# Nanobody design against a DUF86 domain-containing protein

The target was a DUF86 domain-containing protein, with this sequence: MSFADLDYVRHILDETRYLQTASAGLEQTKFIRDETLRRAFVRSIGIIGEAARHVSEQFQNKYPAIEWRSMAGMRNRLIHNYLGVDYDIVWDVVTNKVPALRNELERVLQQESRTQRDG

The starting nanobody, numbered sequentially along its chain, was: EVQLVESGGGLVQTGDSLRLSCAASGSTTSGDTMAWFRQAPGKQRELVARVYSTGTAEYADFAKVRFTISRDTAKQTVYLQMSSLRPEDTAVYYCAVYRFADRYWGQGTQVTVSS

Folding the sequences together gives this model.
């Protein structure tokens, strides 16, 4: 495992923490109407996707329960959509996927930290 | 590759009930949100209801009283119980599953409500 992989995981975690905090207590109708927040969420999801794209295949294979390929494609699908961003999909990612992803990556980071210290 | 197969549509009369089913297969997980949408002729496809991995459901305003979404996680199946059907509920009903920045659709099942 390289330190680069763990750095990308930490970047993903930072973004998931922001998304969970910023979406806490938020209703979808208010999210749809908040142009600034919508753009911030899309940017954060894009950062998650970019970081996931750089995580090595070896690291991805060690943690196959994490949907690395699905995350890696997010930036292109969201940012390059001619017809505008589908904020229903953004809402699902932030409210349904991000909490589980954060929990999984926190566990991964804790496990990798123990391995690095023992080595 | 997710495959979604809807069933349970048909021709019914005003006031009838119908239960739609959608079985998901392929690369899906219990963590995926599942939903029902509908599309009447000449109209845009619209959300009817969705159910998150937590079991929490959300409904469009027109569906809140008359429709119930539920899921059977073991079967990877989502249901839509429709009651007190009206002619304006006539539409093709589509199942959807959400996967990170993607939304997959079934082929749809026709519901026709006669007066």
């Amino acid at each position: 495992m390289s330190f680069a992989d763990l750095d990308y995981v930490r970047h993903i975690l930072d973004e998931t923490r922001y998304l969970q905090t910023a979406s806490a207590g938020l209703e979808q109708t208010k999210f749809i109407r908040d142009e600034t927040l919508r753009r911030a969420f899309v940017r954060s999801i894009g950062i998650i996707g970019e970081a996931a794209r750089h995580v090595s295949e070896q690291f991805q294979n060690k943690y196959p329960a994490i949907e690395w390929r699905s995350m890696a494609g997010m930036r292109n699908r969201l940012i390059h959509n001619y017809l505008g961003v589908d904020y229903d999909i953004v809402w699902d990612v932030v409210t349904n996927k991000v909490p589980a992803l954060r929990n999984e990556l926190e566990r991964v980071l804790q496990q990798e930290s123990r391995t690095q210290r023992d080595g | 590759e997710v495959q979604l197969v809807e069933s349970g549509g048909g021709l019914v009369q005003t006031g009838d009930s119908l239960r739609l089913s959608c079985a998901a297969s392929g690369s899906t997980t219990s963590g995926d949100t599942m939903a029902w949408f509908r599309q009447a002729p000449g109209k845009q496809r619209e959300l009817v209801a969705r159910v998150y991995s937590t079991g929490t459901a959300e409904y469009a305003d027109f569906a809140k009283v008359r429709f119930t979404i539920s899921r059977d996680t073991a079967k990877q199946t989502v249901y839509l119980q429709m009651s007190s059907l009206r002619p304006e509920d006539t539409a093709v009903y589509y199942c959807a599953v959400y996967r990170f920045a993607d939304r997959y659709w079934g082929q749809g099942t026709q519901v026709t409500v006669s007066s």

All structures and binding effects here were computed rather than measured, and they may be mistaken.

## 1. Ala101Gly

We begin in the nanobody's CDR3, where Ala101Gly was predicted to bind far better. The alanine had rested against the target's Met74 and Arg77, whereas glycine only brushed them, along with Leu78, Ile89 and Val93. A backbone hydrogen bond to the target's Lys97 also shifted from the binder's Gly31 to its Tyr98. Perhaps losing the methyl group let the loop settle more comfortably against the helices. This became the working design.

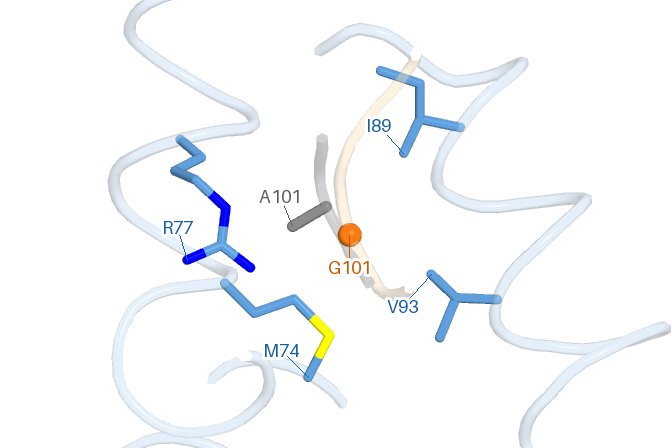
Ala101Gly near the target's Met74, Arg77, Ile89 and Val93, with the old side chain gray, the new one orange and target residues blue. Throughout, dashed lines are the polar contacts of just the one model drawn; the text follows the consensus of the predictions, so the two can differ.

## 2. Thr33Arg and Tyr98Phe

Pairing Thr33Arg in CDR1 with Tyr98Phe in CDR3 greatly reduced predicted binding, and no reliable complex emerged. Thr33 had hydrogen-bonded to the target's Asp92 and Asn96, and Tyr98 to Asp88. Arginine may have been too long, and phenylalanine lacks tyrosine's hydroxyl, but we cannot separate the two effects. Both changes were dropped.

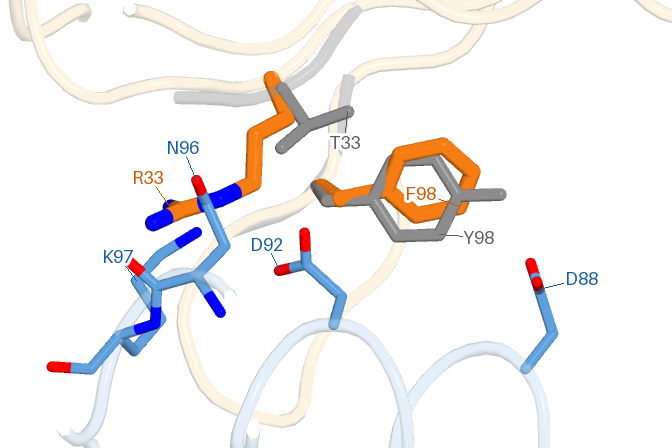
Thr33Arg and Tyr98Phe laid onto the earlier pose, beside the target's Asp88, Asp92, Asn96 and Lys97.

## 3. Asp32Leu and Ser53Leu

With Asp32Leu in CDR1 and Ser53Leu in CDR2, the nanobody was predicted to bind far worse, and its placement became uncertain. Asp32 had formed a salt bridge with the target's Lys97, while Ser53 had grazed Asn96. Leucines probably suited this polar patch poorly, though either could have been responsible. Neither was kept.

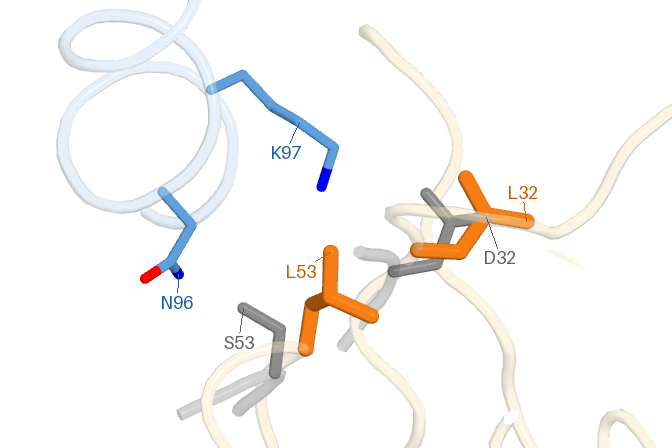
Asp32Leu and Ser53Leu with the target's Asn96 and Lys97.

## 4. Phe100Met

Back in CDR3, Phe100Met left predicted binding about unchanged. The ring had nestled among the target's Glu67, Met71, Met74, Lys97 and Leu101. Methionine traded Glu67 and Leu101 for Ser70, keeping the other contacts and the backbone hydrogen bond to Arg77. A flexible hydrophobic chain could apparently stand in for the ring. The working design retained phenylalanine.

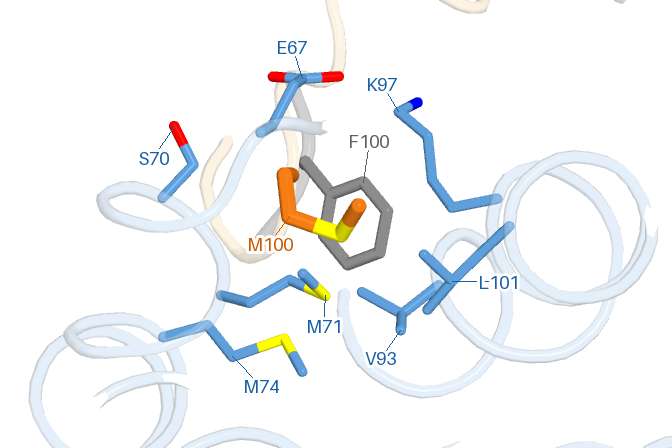
Phe100Met among the target's Glu67, Ser70, Met71, Met74, Val93, Lys97 and Leu101.

## 5. Arg99Gln and Gly101Ala

Two CDR3 changes together, Arg99Gln and Gly101Ala, were predicted to bind worse. Glutamine gave up arginine's salt bridge to the target's Glu67 and only skimmed Lys97. The restored alanine leaned on Met74 again, and the binder's Tyr98 lost its backbone bond to Lys97. The first trial makes alanine a suspect, although this pair did not isolate it. Both were discarded.

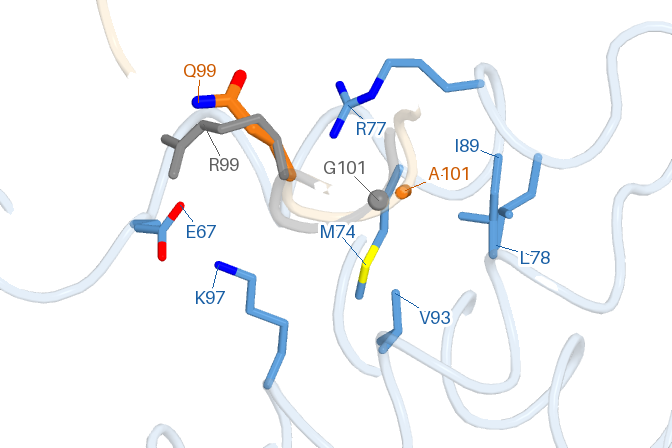
Arg99Gln and Gly101Ala near the target's Glu67, Met74, Arg77, Leu78, Ile89, Val93 and Lys97.

## 6. Tyr52Arg and Phe100Trp

Predicted binding improved when Tyr52Arg in CDR2 accompanied Phe100Trp in CDR3. Like tyrosine, arginine lay against the target's Asn96, but it added a hydrogen bond to Thr95. Tryptophan kept phenylalanine's contacts, reached Ser70 and Val93, and hydrogen-bonded to Glu67. Its larger ring system, with an NH donor, plausibly suited a greasy pocket with an acidic rim.

Nearby, the binder's Gly31 and Ser53 gained backbone bonds to Lys97 and Asn96, respectively, while Tyr98 lost its bond to Lys97 and Arg99 its salt bridge. Neither change can be credited alone, and both entered the working design.

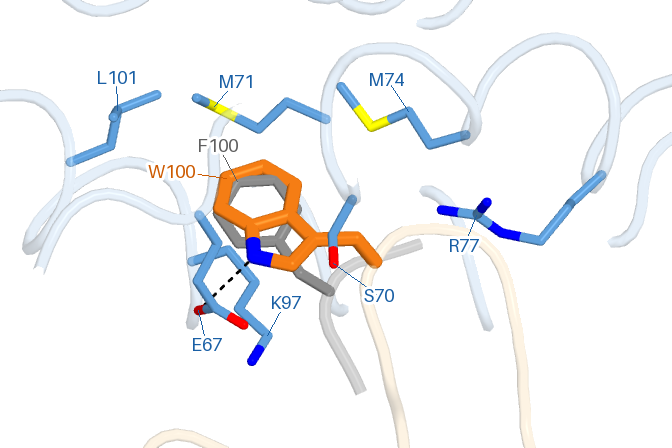
Phe100Trp surrounded by the target's Glu67, Ser70, Met71, Met74, Arg77, Lys97 and Leu101.

## 7. Ser53Asn

Ser53Asn in CDR2 made little difference to predicted binding. Serine had bonded to the target's Asn96 through both backbone and side chain. Asparagine preserved the backbone bond, lay against Asn96 and hydrogen-bonded to its main chain. Elsewhere, the binder's Arg99 gained bonds to Glu67 and Ser70, but Gly31 let go of Lys97 and Arg52 of Thr95. These exchanges may have balanced out, and serine stayed.

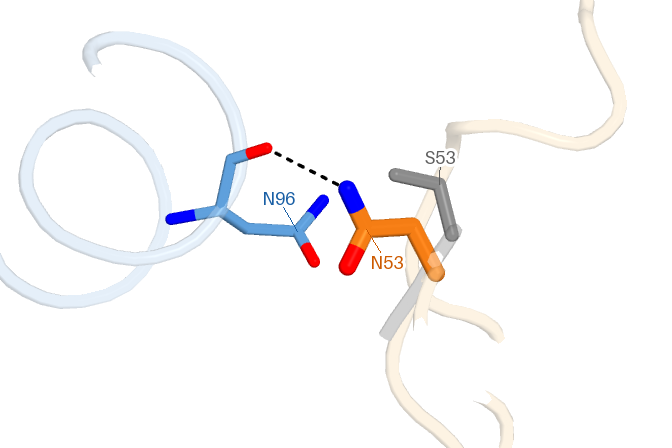
Ser53Asn beside the target's Asn96.

## 8. Gly31Ser

In CDR1, Gly31Ser was predicted to bind about as well as the working design. Serine kept glycine's backbone bonds to the target's Asn96 and Lys97 and added a side-chain bond to Lys97. The binder's Arg99 also engaged Glu67 and Ser70, and Tyr98 reached Ile89. The extra contacts brought no clear benefit, perhaps because surface hydrogen bonds compete with water. The change was set aside.

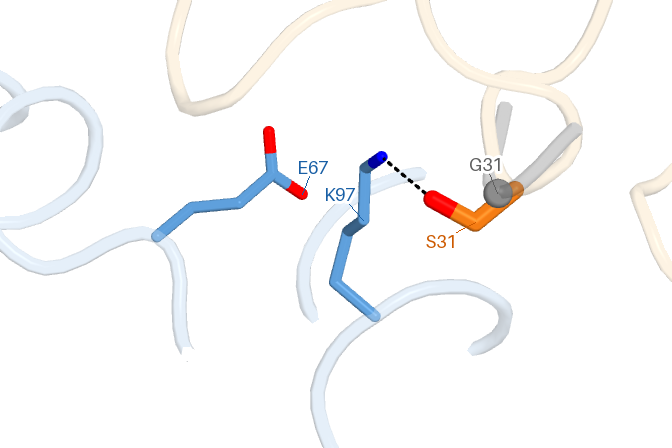
Gly31Ser with the target's Glu67 and Lys97.

## 9. Ser53Gly

Removing a CDR2 side chain with Ser53Gly also left predicted binding essentially level. The hydroxyl's bond to the target's Asn96 vanished, the backbone bond survived, and neighboring contacts shifted much as they had with asparagine. Three residues had now performed alike here, suggesting that the backbone mattered more than the side chain. Serine again remained.

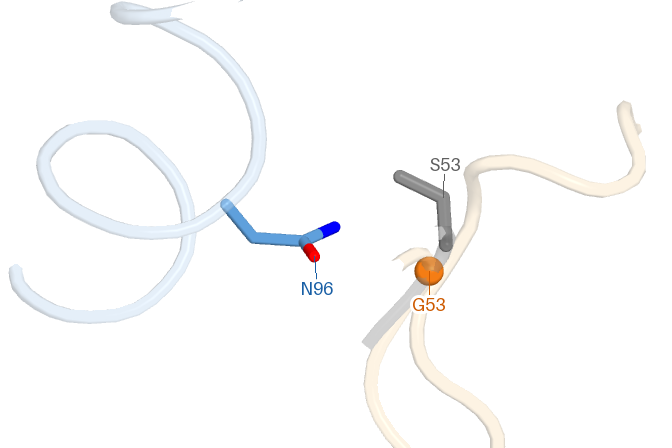
Ser53Gly next to the target's Asn96.

## 10. Thr33Tyr

The CDR1 change Thr33Tyr was predicted to bind far worse, with no trustworthy arrangement on the target. Threonine had sat close enough to hydrogen-bond with the target's Asp92 and Asn96, so an aromatic ring probably lacked room. That would also fit the second trial, which included arginine here. Tyrosine was rejected.

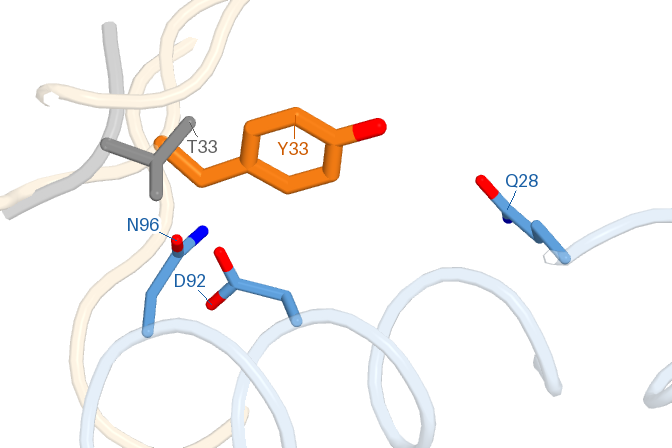
Thr33Tyr near the target's Gln28, Asp92 and Asn96.

## 11. Thr33Gly

At the same position, Thr33Gly improved predicted binding. Glycine surrendered both of threonine's hydrogen bonds and only brushed the target's Asp92, Asn96 and Lys97. But look at CDR2: the binder's Arg50 now lay against Trp91, Glu58 hydrogen-bonded to Trp91, and Arg52 exchanged its bond to Thr95 for close packing. Clearing space at position 33 may have let these neighbors fit better. Glycine joined the working design.

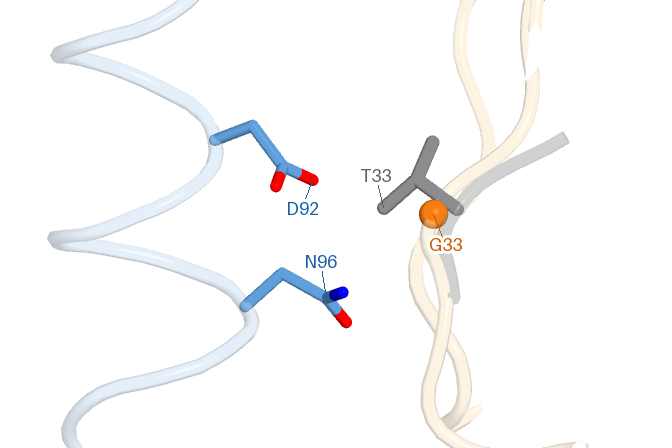
Thr33Gly facing the target's Asp92 and Asn96.

## 12. Gly101Arg

Predicted binding fell sharply with Gly101Arg in CDR3, and the complex could not be modelled with confidence. Glycine had sat lightly against the target's Met74, Arg77, Leu78, Ile89 and Val93. Arginine would bring bulk and positive charge into a mostly hydrophobic spot beside another arginine. Since even alanine had fared worse than glycine, crowding seemed a likely cause. Glycine was retained.

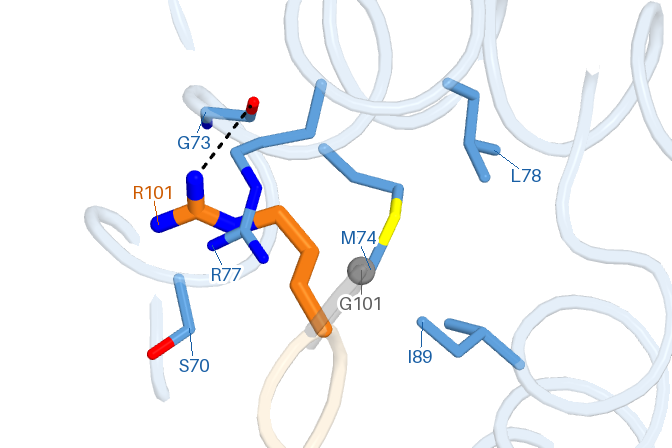
Gly101Arg among the target's Ser70, Gly73, Met74, Arg77, Leu78 and Ile89.

## 13. Arg52Lys

Arg52Lys in CDR2 was predicted to bind much the same. Both side chains lay along the target's Thr95 and Asn96, and nothing else shifted. A long, flexible, positively charged residue seemed sufficient, with no special need for arginine's guanidinium group. The working design kept arginine.

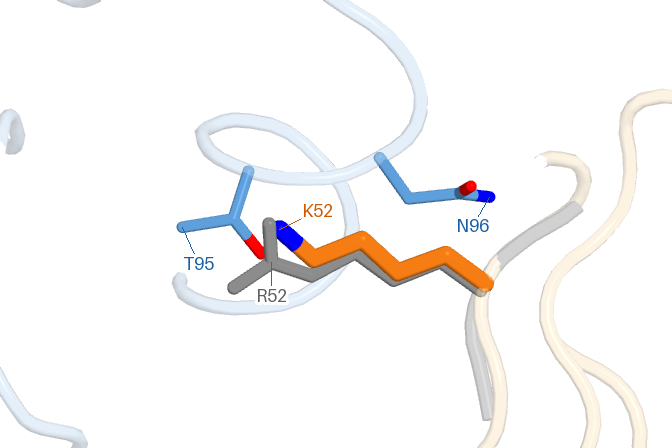
Arg52Lys alongside the target's Thr95 and Asn96.

## 14. Arg99Gln

On its own, Arg99Gln in CDR3 left predicted binding roughly where it was. Arginine had formed a salt bridge with the target's Glu67 but also sat near the like charge of Lys97. Glutamine, just grazing Asp92 and Lys97, removed both attraction and repulsion, which may have cancelled. This pointed further toward alanine as the problem in the fifth trial, though the surrounding sequence had since changed. Arginine stayed.

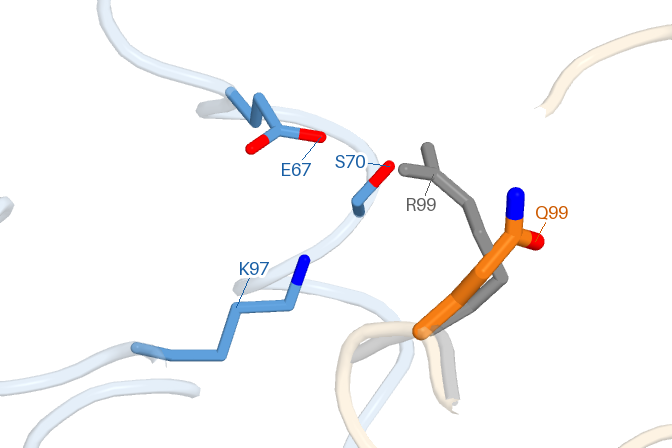
Arg99Gln near the target's Glu67, Ser70 and Lys97.

## 15. Glu58Leu

With Glu58Leu in CDR2, predicted binding was reduced. Glutamate had both touched and hydrogen-bonded to the target's Trp91. Leucine, unable to accept that bond, made only slight contact with Gln28, and the binder's Arg50 lost its packing against Trp91 too. Glutamate seemed to support both interactions, and it remained in place.

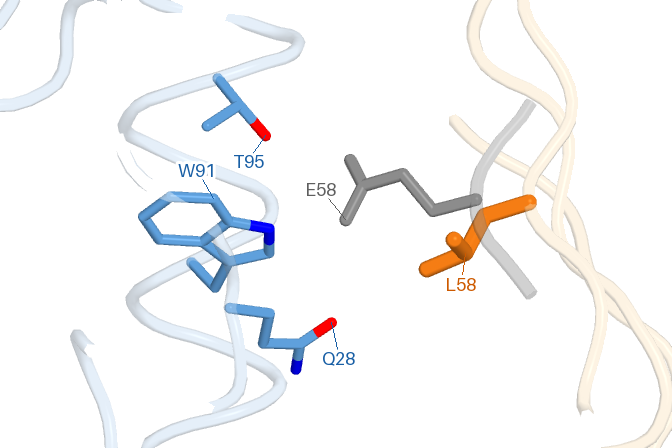
Glu58Leu with the target's Gln28, Trp91 and Thr95.

## 16. Trp100Ser

Trp100Ser in CDR3 was predicted to bind far worse, leaving no dependable placement for the nanobody. Tryptophan had filled the space among the target's Ser70, Met71, Met74, Val93, Lys97 and Leu101 while bonding to Glu67. Serine would leave most of it empty. Because phenylalanine and methionine had both been tolerated, hydrophobic bulk was probably the main requirement. Tryptophan was kept.

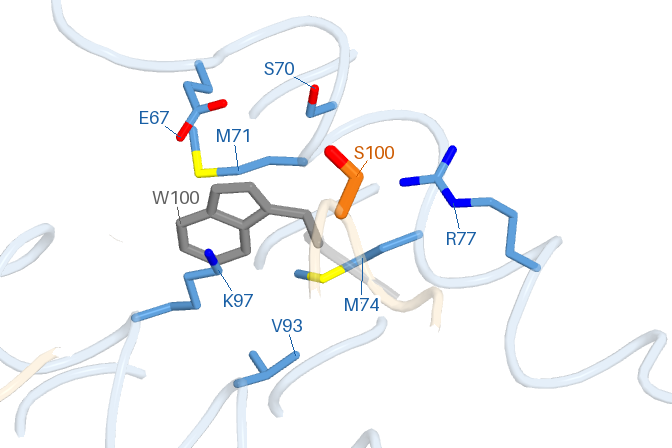
Trp100Ser laid onto the earlier pose, with the target's Glu67, Ser70, Met71, Met74, Arg77, Val93 and Lys97.

## What this target wants

The best design came from the eleventh trial and carried Thr33Gly, Tyr52Arg, Phe100Trp and Ala101Gly. It was predicted to bind far better than the starting nanobody, with a confidently modelled interface.

Its sequence was: EVQLVESGGGLVQTGDSLRLSCAASGSTTSGDGMAWFRQAPGKQRELVARVRSTGTAEYADFAKVRFTISRDTAKQTVYLQMSSLRPEDTAVYYCAVYRWGDRYWGQGTQVTVSS

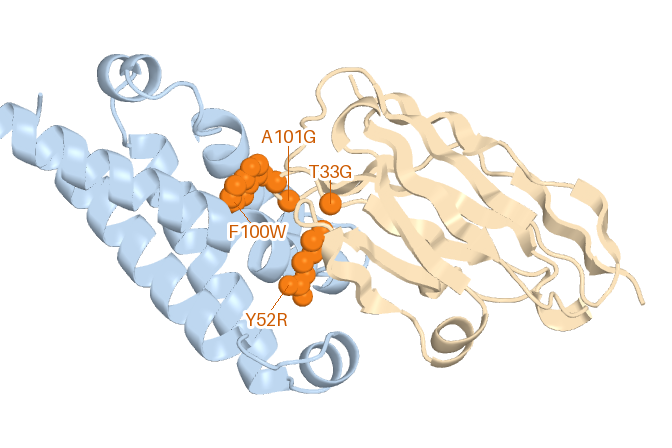
The final complex, with the target pale blue, the binder pale orange and the side chains that differ from the start as orange spheres.

So, what did the predictions favor? At binder position 100, they favored a large hydrophobic side chain in the pocket around the target's Met71 and Met74, with tryptophan also able to reach Glu67. At positions 33 and 101, they favored glycine, apparently for the room it left. Position 58 preferred glutamate, which bonded to the target's Trp91, over leucine. Position 52 accepted arginine or lysine, while 31, 53 and 99 tolerated the small or polar alternatives tried singly.

Around these, the binder's Arg50, Tyr98 and Arg103 met the target's acidic patch of Asp86, Asp88 and Asp92, and its Asp32 paired with Lys97, although none of the four was tested alone. Above all, the predictions argued against bulk at 33 or 101, a small polar residue at 100, and loss of the hydrogen-bond acceptor at 58.